The binder covers a run of strands and neighbouring loops on a deaminase from Streptomycetaceae. It is a 64-residue minibinder that lays a long helix across this surface and pairs a short strand with a target strand. All structures and binding outcomes here are computed, and none comes from an experiment.

Target sequence: MPHTVSTLLVDRTVYTQSNVLGEGDPELHSAVQEFLDGLPPYQREPFAARCAETGLISDVLHRLDEQRGDGGEITLDEARPHFAESWISSIAVRPDDEQEHGKPVAPCRSCAALLAELGVEVVEVGQR

Starting binder, the first template: NLLEEMNRFKQRPELEPPPSGSSDREKRKAFLKEQFEDAVREAAEKMRRLLNRYLRELRRAARQ

Modelled complex:
């Protein structure tokens, strides 16, 4: 059951994804997986690969690979300029019969490190 | 199925650019930020509807 939805802004395009539900880890872009695997133990979250933020970054990197069309995989260093002035926000999602829907959610330690590496700003969005 | 739809929930709307006559960077940023905040809230509500549908299907399946 998803607990969050994250929204990422890159060059005026908005990308949206929830954390991954069910069994199995998603297949992440190699640059993301290598970054997460390289984190020191105090920054590792066991569920980082299933976070919405992680999946969003992975999907944008896959799209950049497709746009380049050279058959290669973009690195985080190559991708960083594409995230200049980017924003991300995460919101708690609850069914109708529960409270706490719509509250801002901070990224976990691993996702926060990834976002910082790319220069993505975390924005808190309040309820109206 | 609904679980796969929820795991693949993605939208790619484009925000409107700030009016061409605006040179104030704070006003341009505020213009984009308001649209972004609306998109964030809309995404949360759309996911809530998917979650409600998913839970109803789970409850239905559990009675069979």
């Amino acid at each position: 059951m998803p607990h969050t939805v994250s929204t990422l802004l890159v060059d005026r395009t908005v990308y949206t994804q929830s954390n991954v539900l069910g069994e199995g880890d998603p297949e992440l872009h190699s640059a993301v997986q290598e970054f997460l695997d390289g984190l020191p133990p105090y920054q590792r979250e066991p569920f980082a690969a299933r976070c919405a933020e992680t999946g969003l970054i992975s999907d944008v990197l896959h799209r950049l690979d497709e746009q380049r069309g050279d058959g290669g995989e973009i690195t985080l260093d190559e991708a960083r300029p594409h995230f200049a002035e980017s924003w991300i926000s995460s919101i708690a999602v609850r069914p109708d019969d529960e409270q706490e829907h719509g509250k801002p959610v901070a990224p976990c330690r691993s996702c926060a490190a990834l976002l910082a590496e790319l220069g993505v700003e975390v924005v808190e969005v309040g309820q109206r | 199925n609904l679980l796969e739809e929820m795991n693949r929930f993605k939208q790619r709307p484009e925000l409107e650019p700030p009016p061409s006559g605006s040179s104030d960077r704070e006003k341009r940023k505020a213009f984009l930020k308001e649209q972004f905040e609306d998109a964030v809230r809309e995404a949360a509500e759309k996911m809530r509807r998917l979650l409600n549908r998913y839970l109803r299907e789970l409850r239905r399946a559990a009675r069979q």

The first mutant changes Pro17 to Trp and Val40 to His. In the template, loop residue Pro17 touches target Arg12, and helical Val40 sits against target Thr7, Ser89, Ile91 and Val125. With these mutations, binding would probably be compromised. Trp17 still touches target Arg12, while His40 hydrogen-bonds to target Thr7 and Ser89. A larger, polar ring may fit Val40's site poorly, though Trp17 could share the blame.

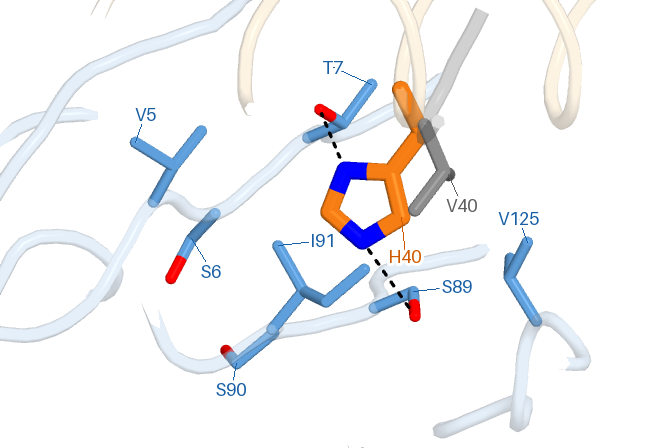
Val40 to His near target Thr7, Ser89, Ile91 and Val125, with the old side chain gray, the new one orange and target residues blue. Only one of the repeated predictions is pictured each time, with dashes for its possible hydrogen bonds; only those that persist from model to model count as bonds in the text.

Next come Glu14 to Arg and Glu37 to Gln. Binder Glu14 grazes target Arg12 and Thr13, and Glu37 rests on target Val125. Predicted recognition of the target is intact. Arg14 hydrogen-bonds to target Thr13 and the Asp11 backbone, but nearby target Arg12 may repel it enough to cancel this. Gln37 keeps its packing. The template stays.

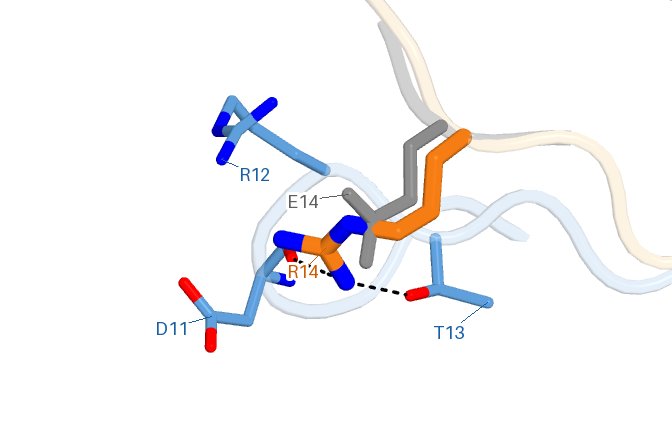
Glu14 to Arg beside target Asp11, Arg12 and Thr13.

Lys10 to Gln and Pro17 to Asp alter a binder lysine salt-bridged to target Asp59 and the proline on target Arg12. The computed verdict is neutral. Gln10 loses its bridge, while Asp17 forms one with target Arg12. The two may offset, or neither may matter much.

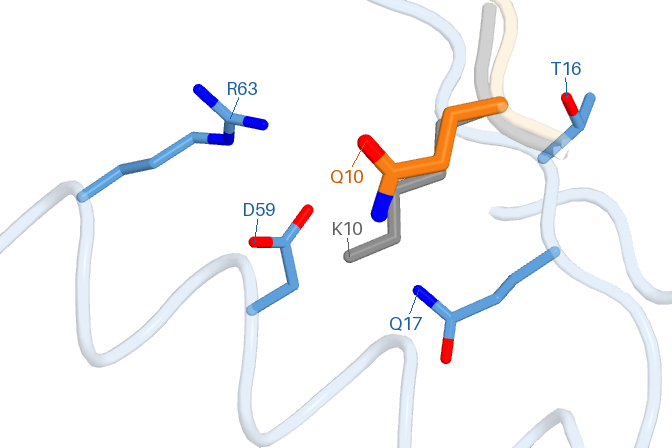
Lys10 to Gln near target Thr16, Gln17, Asp59 and Arg63.

Leu3 to Met and Leu51 to Phe affect both binder helices. Leu3 touches target Leu21, and Leu51 lies against target Met1, Pro2 and Val93 through Pro95. This mutant is predicted to engage the target about as strongly as the template. Met3 keeps its partner and Phe51 holds the Val93 stretch, so both sites seem to accept another hydrophobic shape.

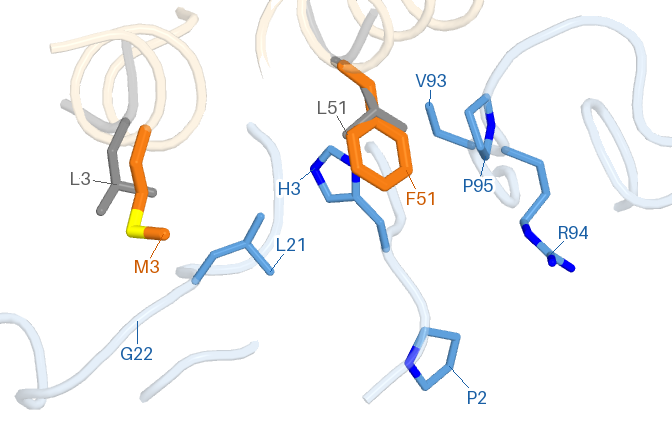
Leu51 to Phe and Leu3 to Met, with target Leu21 and Val93 through Pro95.

Glu37 to Gln returns, now with Leu55 to Ile. The template residues touch target Val125, and target Met1 and Pro95, respectively. The expected change in binding is negligible. Gln37 stays on Val125 and Ile55 keeps only Pro95, suggesting that neither Glu37's charge nor the Met1 contact contributes much.

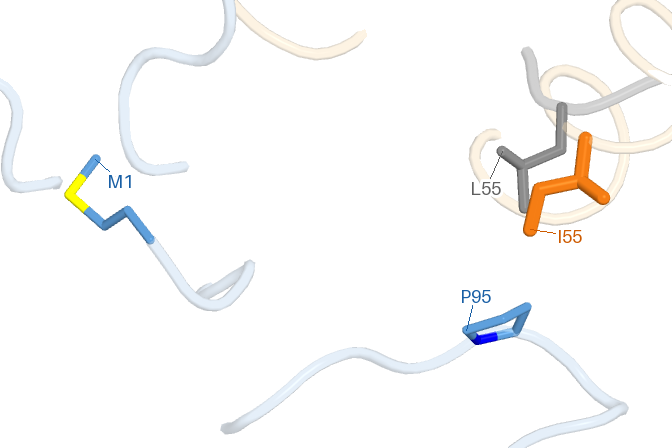
Leu55 to Ile beside target Met1 and Pro95.

Glu37 to Leu is paired with Asp38 to Glu. Binder Glu37 packs against target Val125, while Asp38 has no lasting partner. These mutations would probably weaken binding, so the template stands. Leu37 only brushes Val125, and Glu38 finds no partner either. Position 37 may favor the longer reach of Glu or Gln, but an indirect effect of Glu38 remains possible.

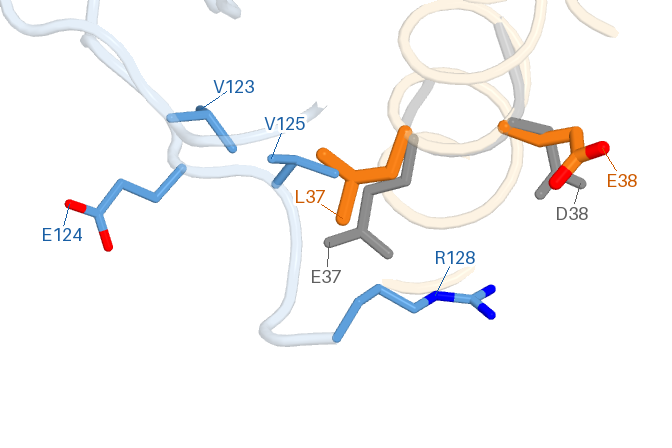
Glu37 to Leu and Asp38 to Glu near target Val123, Glu124, Val125 and Arg128.

Arg12 to Glu and Pro13 to Val fall in the binder's strand. Its Arg12 lies on target Tyr15, close to the like charge of target Arg63, and Pro13 makes a backbone hydrogen bond with target Val14. Predicted recognition is better, and this mutant becomes the template. Glu12 forms a salt bridge with Arg63, Val13 keeps the backbone bond, and binder Glu14 now bridges to target Arg12. Relieved repulsion and valine's preference for strands are both plausible causes.

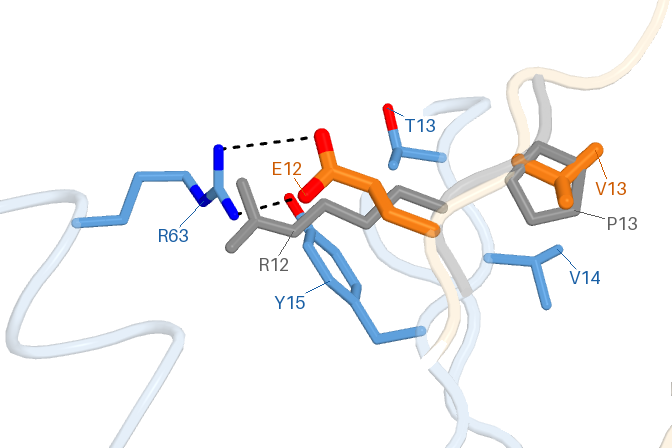
Arg12 to Glu and Pro13 to Val against target Thr13, Val14, Tyr15 and Arg63.

Lys29 to Arg and Arg48 to Leu lie along the long helix. Lys29 rests on target Trp87, while Arg48 bridges to target Asp96, touches His101 and hydrogen-bonds to the backbone of Arg94 and Pro95. The modelled verdict is neutral. Arg29 adds a bridge to target Glu121, and Leu48 packs against target Val93, Pro95 and His101. These contacts may compensate for the lost polar bonds.

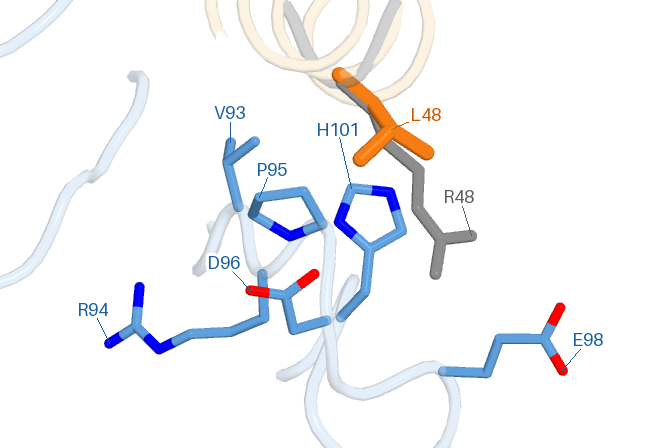
Arg48 to Leu beside target Val93 through Asp96, Glu98 and His101.

Pro17 to Arg and Lys29 to Glu replace the binder residues touching target Arg12 and Trp87, respectively. The mutant is expected to bind about as strongly as the template. Arg17 stays against target Arg12 despite their like charges, and Glu29 nearly leaves Trp87. Both positions appear tolerant.

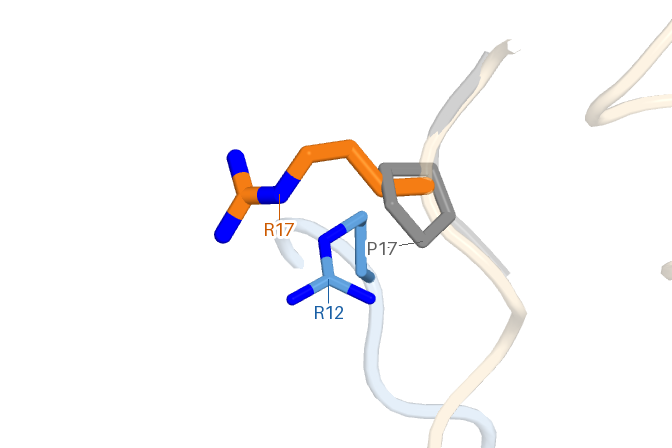
Pro17 to Arg next to target Arg12.

Lys10 to Glu and Leu15 to Tyr flank the binder's strand. Lys10 touches target Gln17 and bridges to Asp59. Leu15 packs against target Leu9 and Val14, and its backbone hydrogen-bonds to target Arg12. Predicted binding drops sharply, and the template is kept. Glu10 bridges to target Arg63 instead, Tyr15 makes only glancing contact with target Arg12, and binder Gln11 loses its backbone bond to target Thr16. Since Gln was tolerated at position 10, the likelier cause is a tyrosine too bulky for Leu15's site, though the charge reversal may contribute.

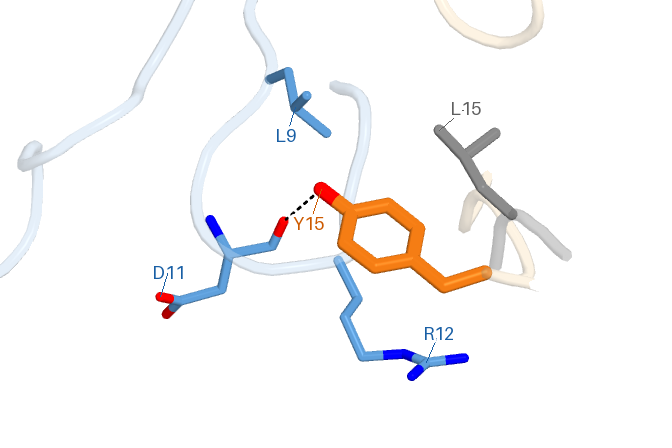
Leu15 to Tyr near target Leu9, Asp11 and Arg12, with the old binder laid onto the new pose.

Glu12 to Lys and Pro17 to Lys follow. Binder Glu12 touches target Thr13 and Tyr15 and bridges to Arg63, and Pro17 lies on target Arg12. Binding would probably be almost untouched. Both lysines keep the packing, although Lys12 now faces a like charge. The bridge to Arg63 thus seems dispensable, and charge alone is unlikely to explain the earlier gain.

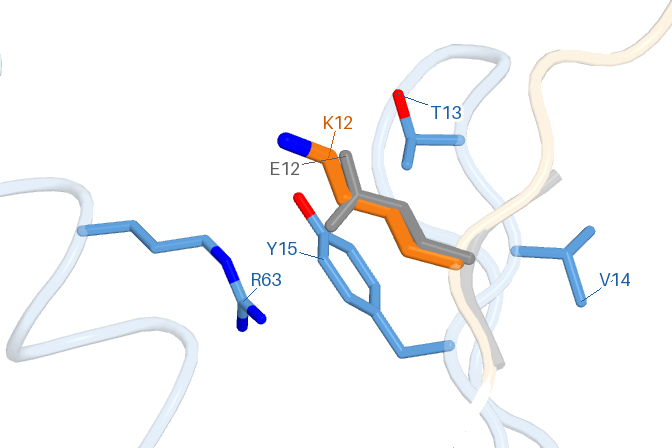
Glu12 to Lys by target Thr13, Val14, Tyr15 and Arg63.

Gln11 to Pro and Ala43 to Met converge on target Thr16, which makes a backbone hydrogen bond with loop residue Gln11 and touches helical Ala43. Modelled recognition is better, and this mutant is the new template. Pro11 keeps the bond and adds packing on Thr16, which Met43 also touches, while binder Phe9 loses its contacts. Proline may stiffen the approach to the strand and methionine may fill space, but their effects cannot be separated.

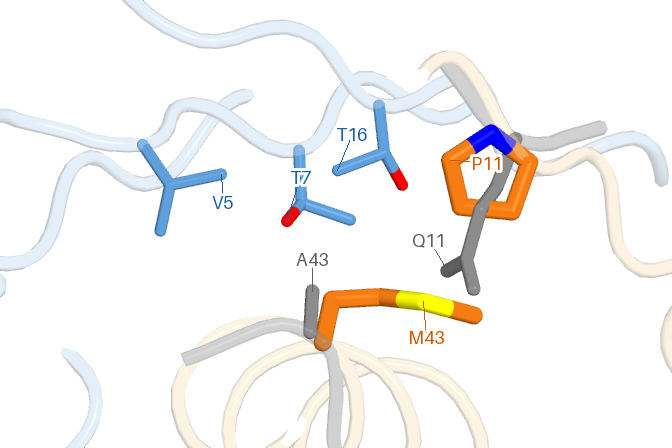
Gln11 to Pro and Ala43 to Met around target Val5, Thr7 and Thr16.

Pro11 to Tyr and Glu12 to Ser replace the proline on target Thr16 and the glutamate that touches target Tyr15 and bridges to Arg63. The computed verdict is a loss. Tyr11 keeps the backbone bond without the packing, and Ser12 keeps only Tyr15. Because Lys was tolerated at position 12, losing proline is a plausible cause, though serine's shortness may also matter.

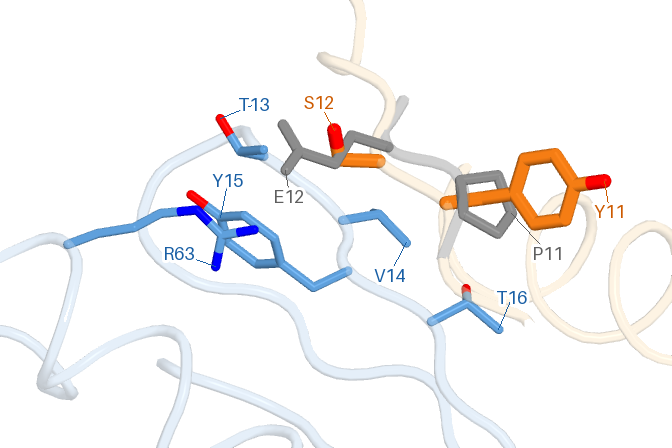
Glu12 to Ser and Pro11 to Tyr along target Thr13 through Thr16 and Arg63.

Pro11 to Glu and Glu12 to Arg start from the same template contacts with target Thr16, Tyr15 and Arg63. This mutant is predicted to engage the target less strongly than the template. Glu11 also lacks the Thr16 packing, binder Arg12 presses against like-charged Arg63, and binder Glu14 loses its bridge to target Arg12. Proline's removal is again a suspect, possibly compounded by repulsion.

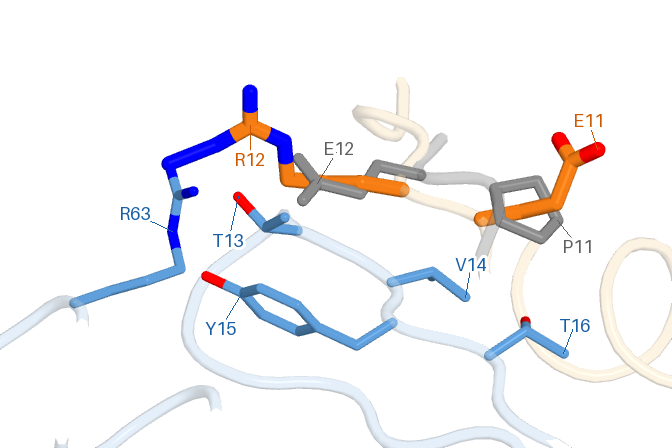
Glu12 to Arg and Pro11 to Glu along target Thr13 through Thr16 and Arg63.

Phe36 to Tyr and Glu45 to Gln return to the long helix. Phe36 nestles among target Thr7, Leu9, Trp87, Ile88, Ser89 and Val123, and Glu45 hydrogen-bonds to target His101. The predicted change in binding is negligible. Tyr36 keeps most of the packing and hydrogen-bonds to the backbone of target Thr7 and Ser89, while Gln45 only skims His101. The site seems to accept a hydroxyl, though a gain there could mask a loss at position 45.

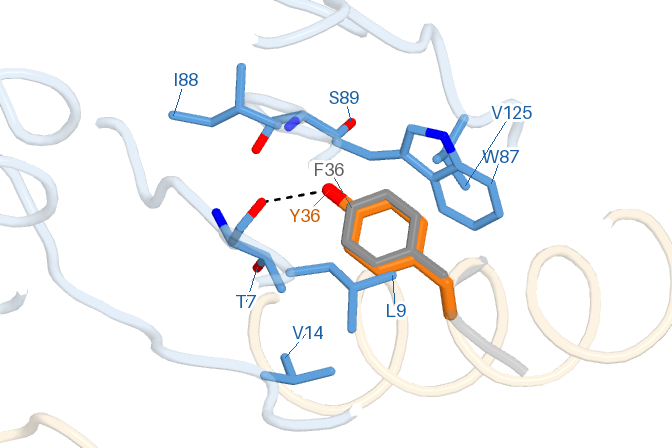
Phe36 to Tyr among target Thr7, Leu9, Val14, Trp87, Ile88, Ser89 and Val125.

Leu32 to Ser accompanies another Arg48 to Leu. Binder Leu32 touches target Arg12 and Trp87, and Arg48 holds the target loop around Asp96. Binding would probably be compromised, so the template stays. Ser32 keeps only Trp87, and Leu48 again trades polar bonds for packing. Leu48 was tolerated earlier, which points toward the smaller, polar Ser32, unless Arg29 hid a cost then.

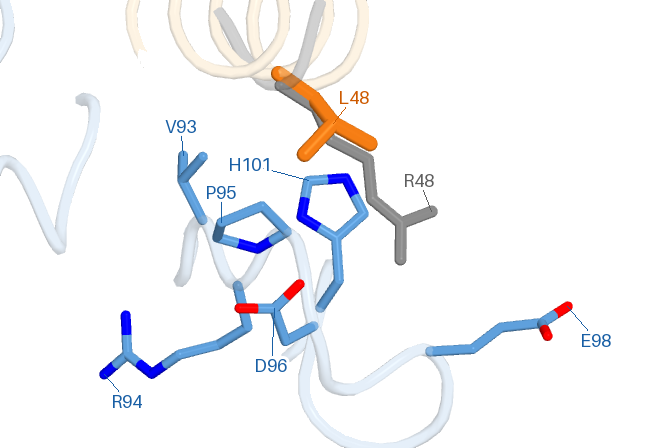
Arg48 to Leu against target Val93 through Asp96, Efree Glu98 and His101.

The best design overall carries Gln11 to Pro, Arg12 to Glu, Pro13 to Val and Ala43 to Met. It is predicted to bind better than the start, with a confidently modelled interface.

Final binder: NLLEEMNRFKPEVELEPPPSGSSDREKRKAFLKEQFEDAVREMAEKMRRLLNRYLRELRRAARQ

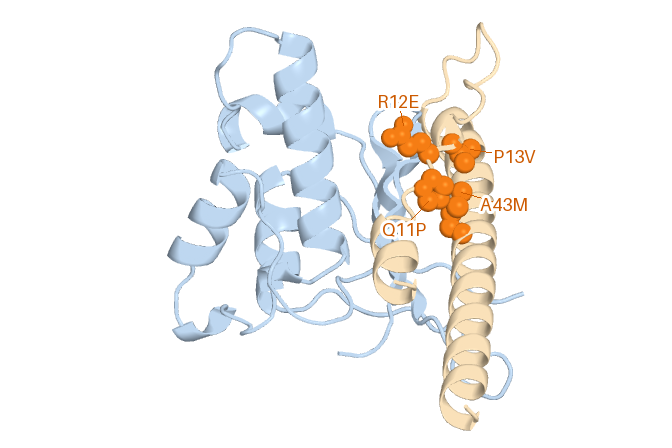
The final complex, with the target pale blue, the binder pale orange and the changed side chains as orange spheres.

For this target, the predictions favor a binder strand whose backbone pairs with target Arg12, Val14 and Thr16. Binder Pro11 with Met43 suits the area around Thr16, and Glu12 with Val13 suits the strand, although its bridge to target Arg63 appears optional. Leu15 is favored as the anchor on target Leu9 and Val14. Along the binder's long helix, the predictions favor Leu32 on target Trp87, an aromatic ring at 36, Glu or Gln at 37, a compact nonpolar residue at 40, and hydrophobic side chains at 51 and 55. Binder positions 17 and 29 accept either charge. The changes to avoid, each seen only in paired mutations, are extra bulk at 15 or 40, Glu at 10, Ser at 32, Leu37 with Glu38, and replacing Pro11 and Glu12 together.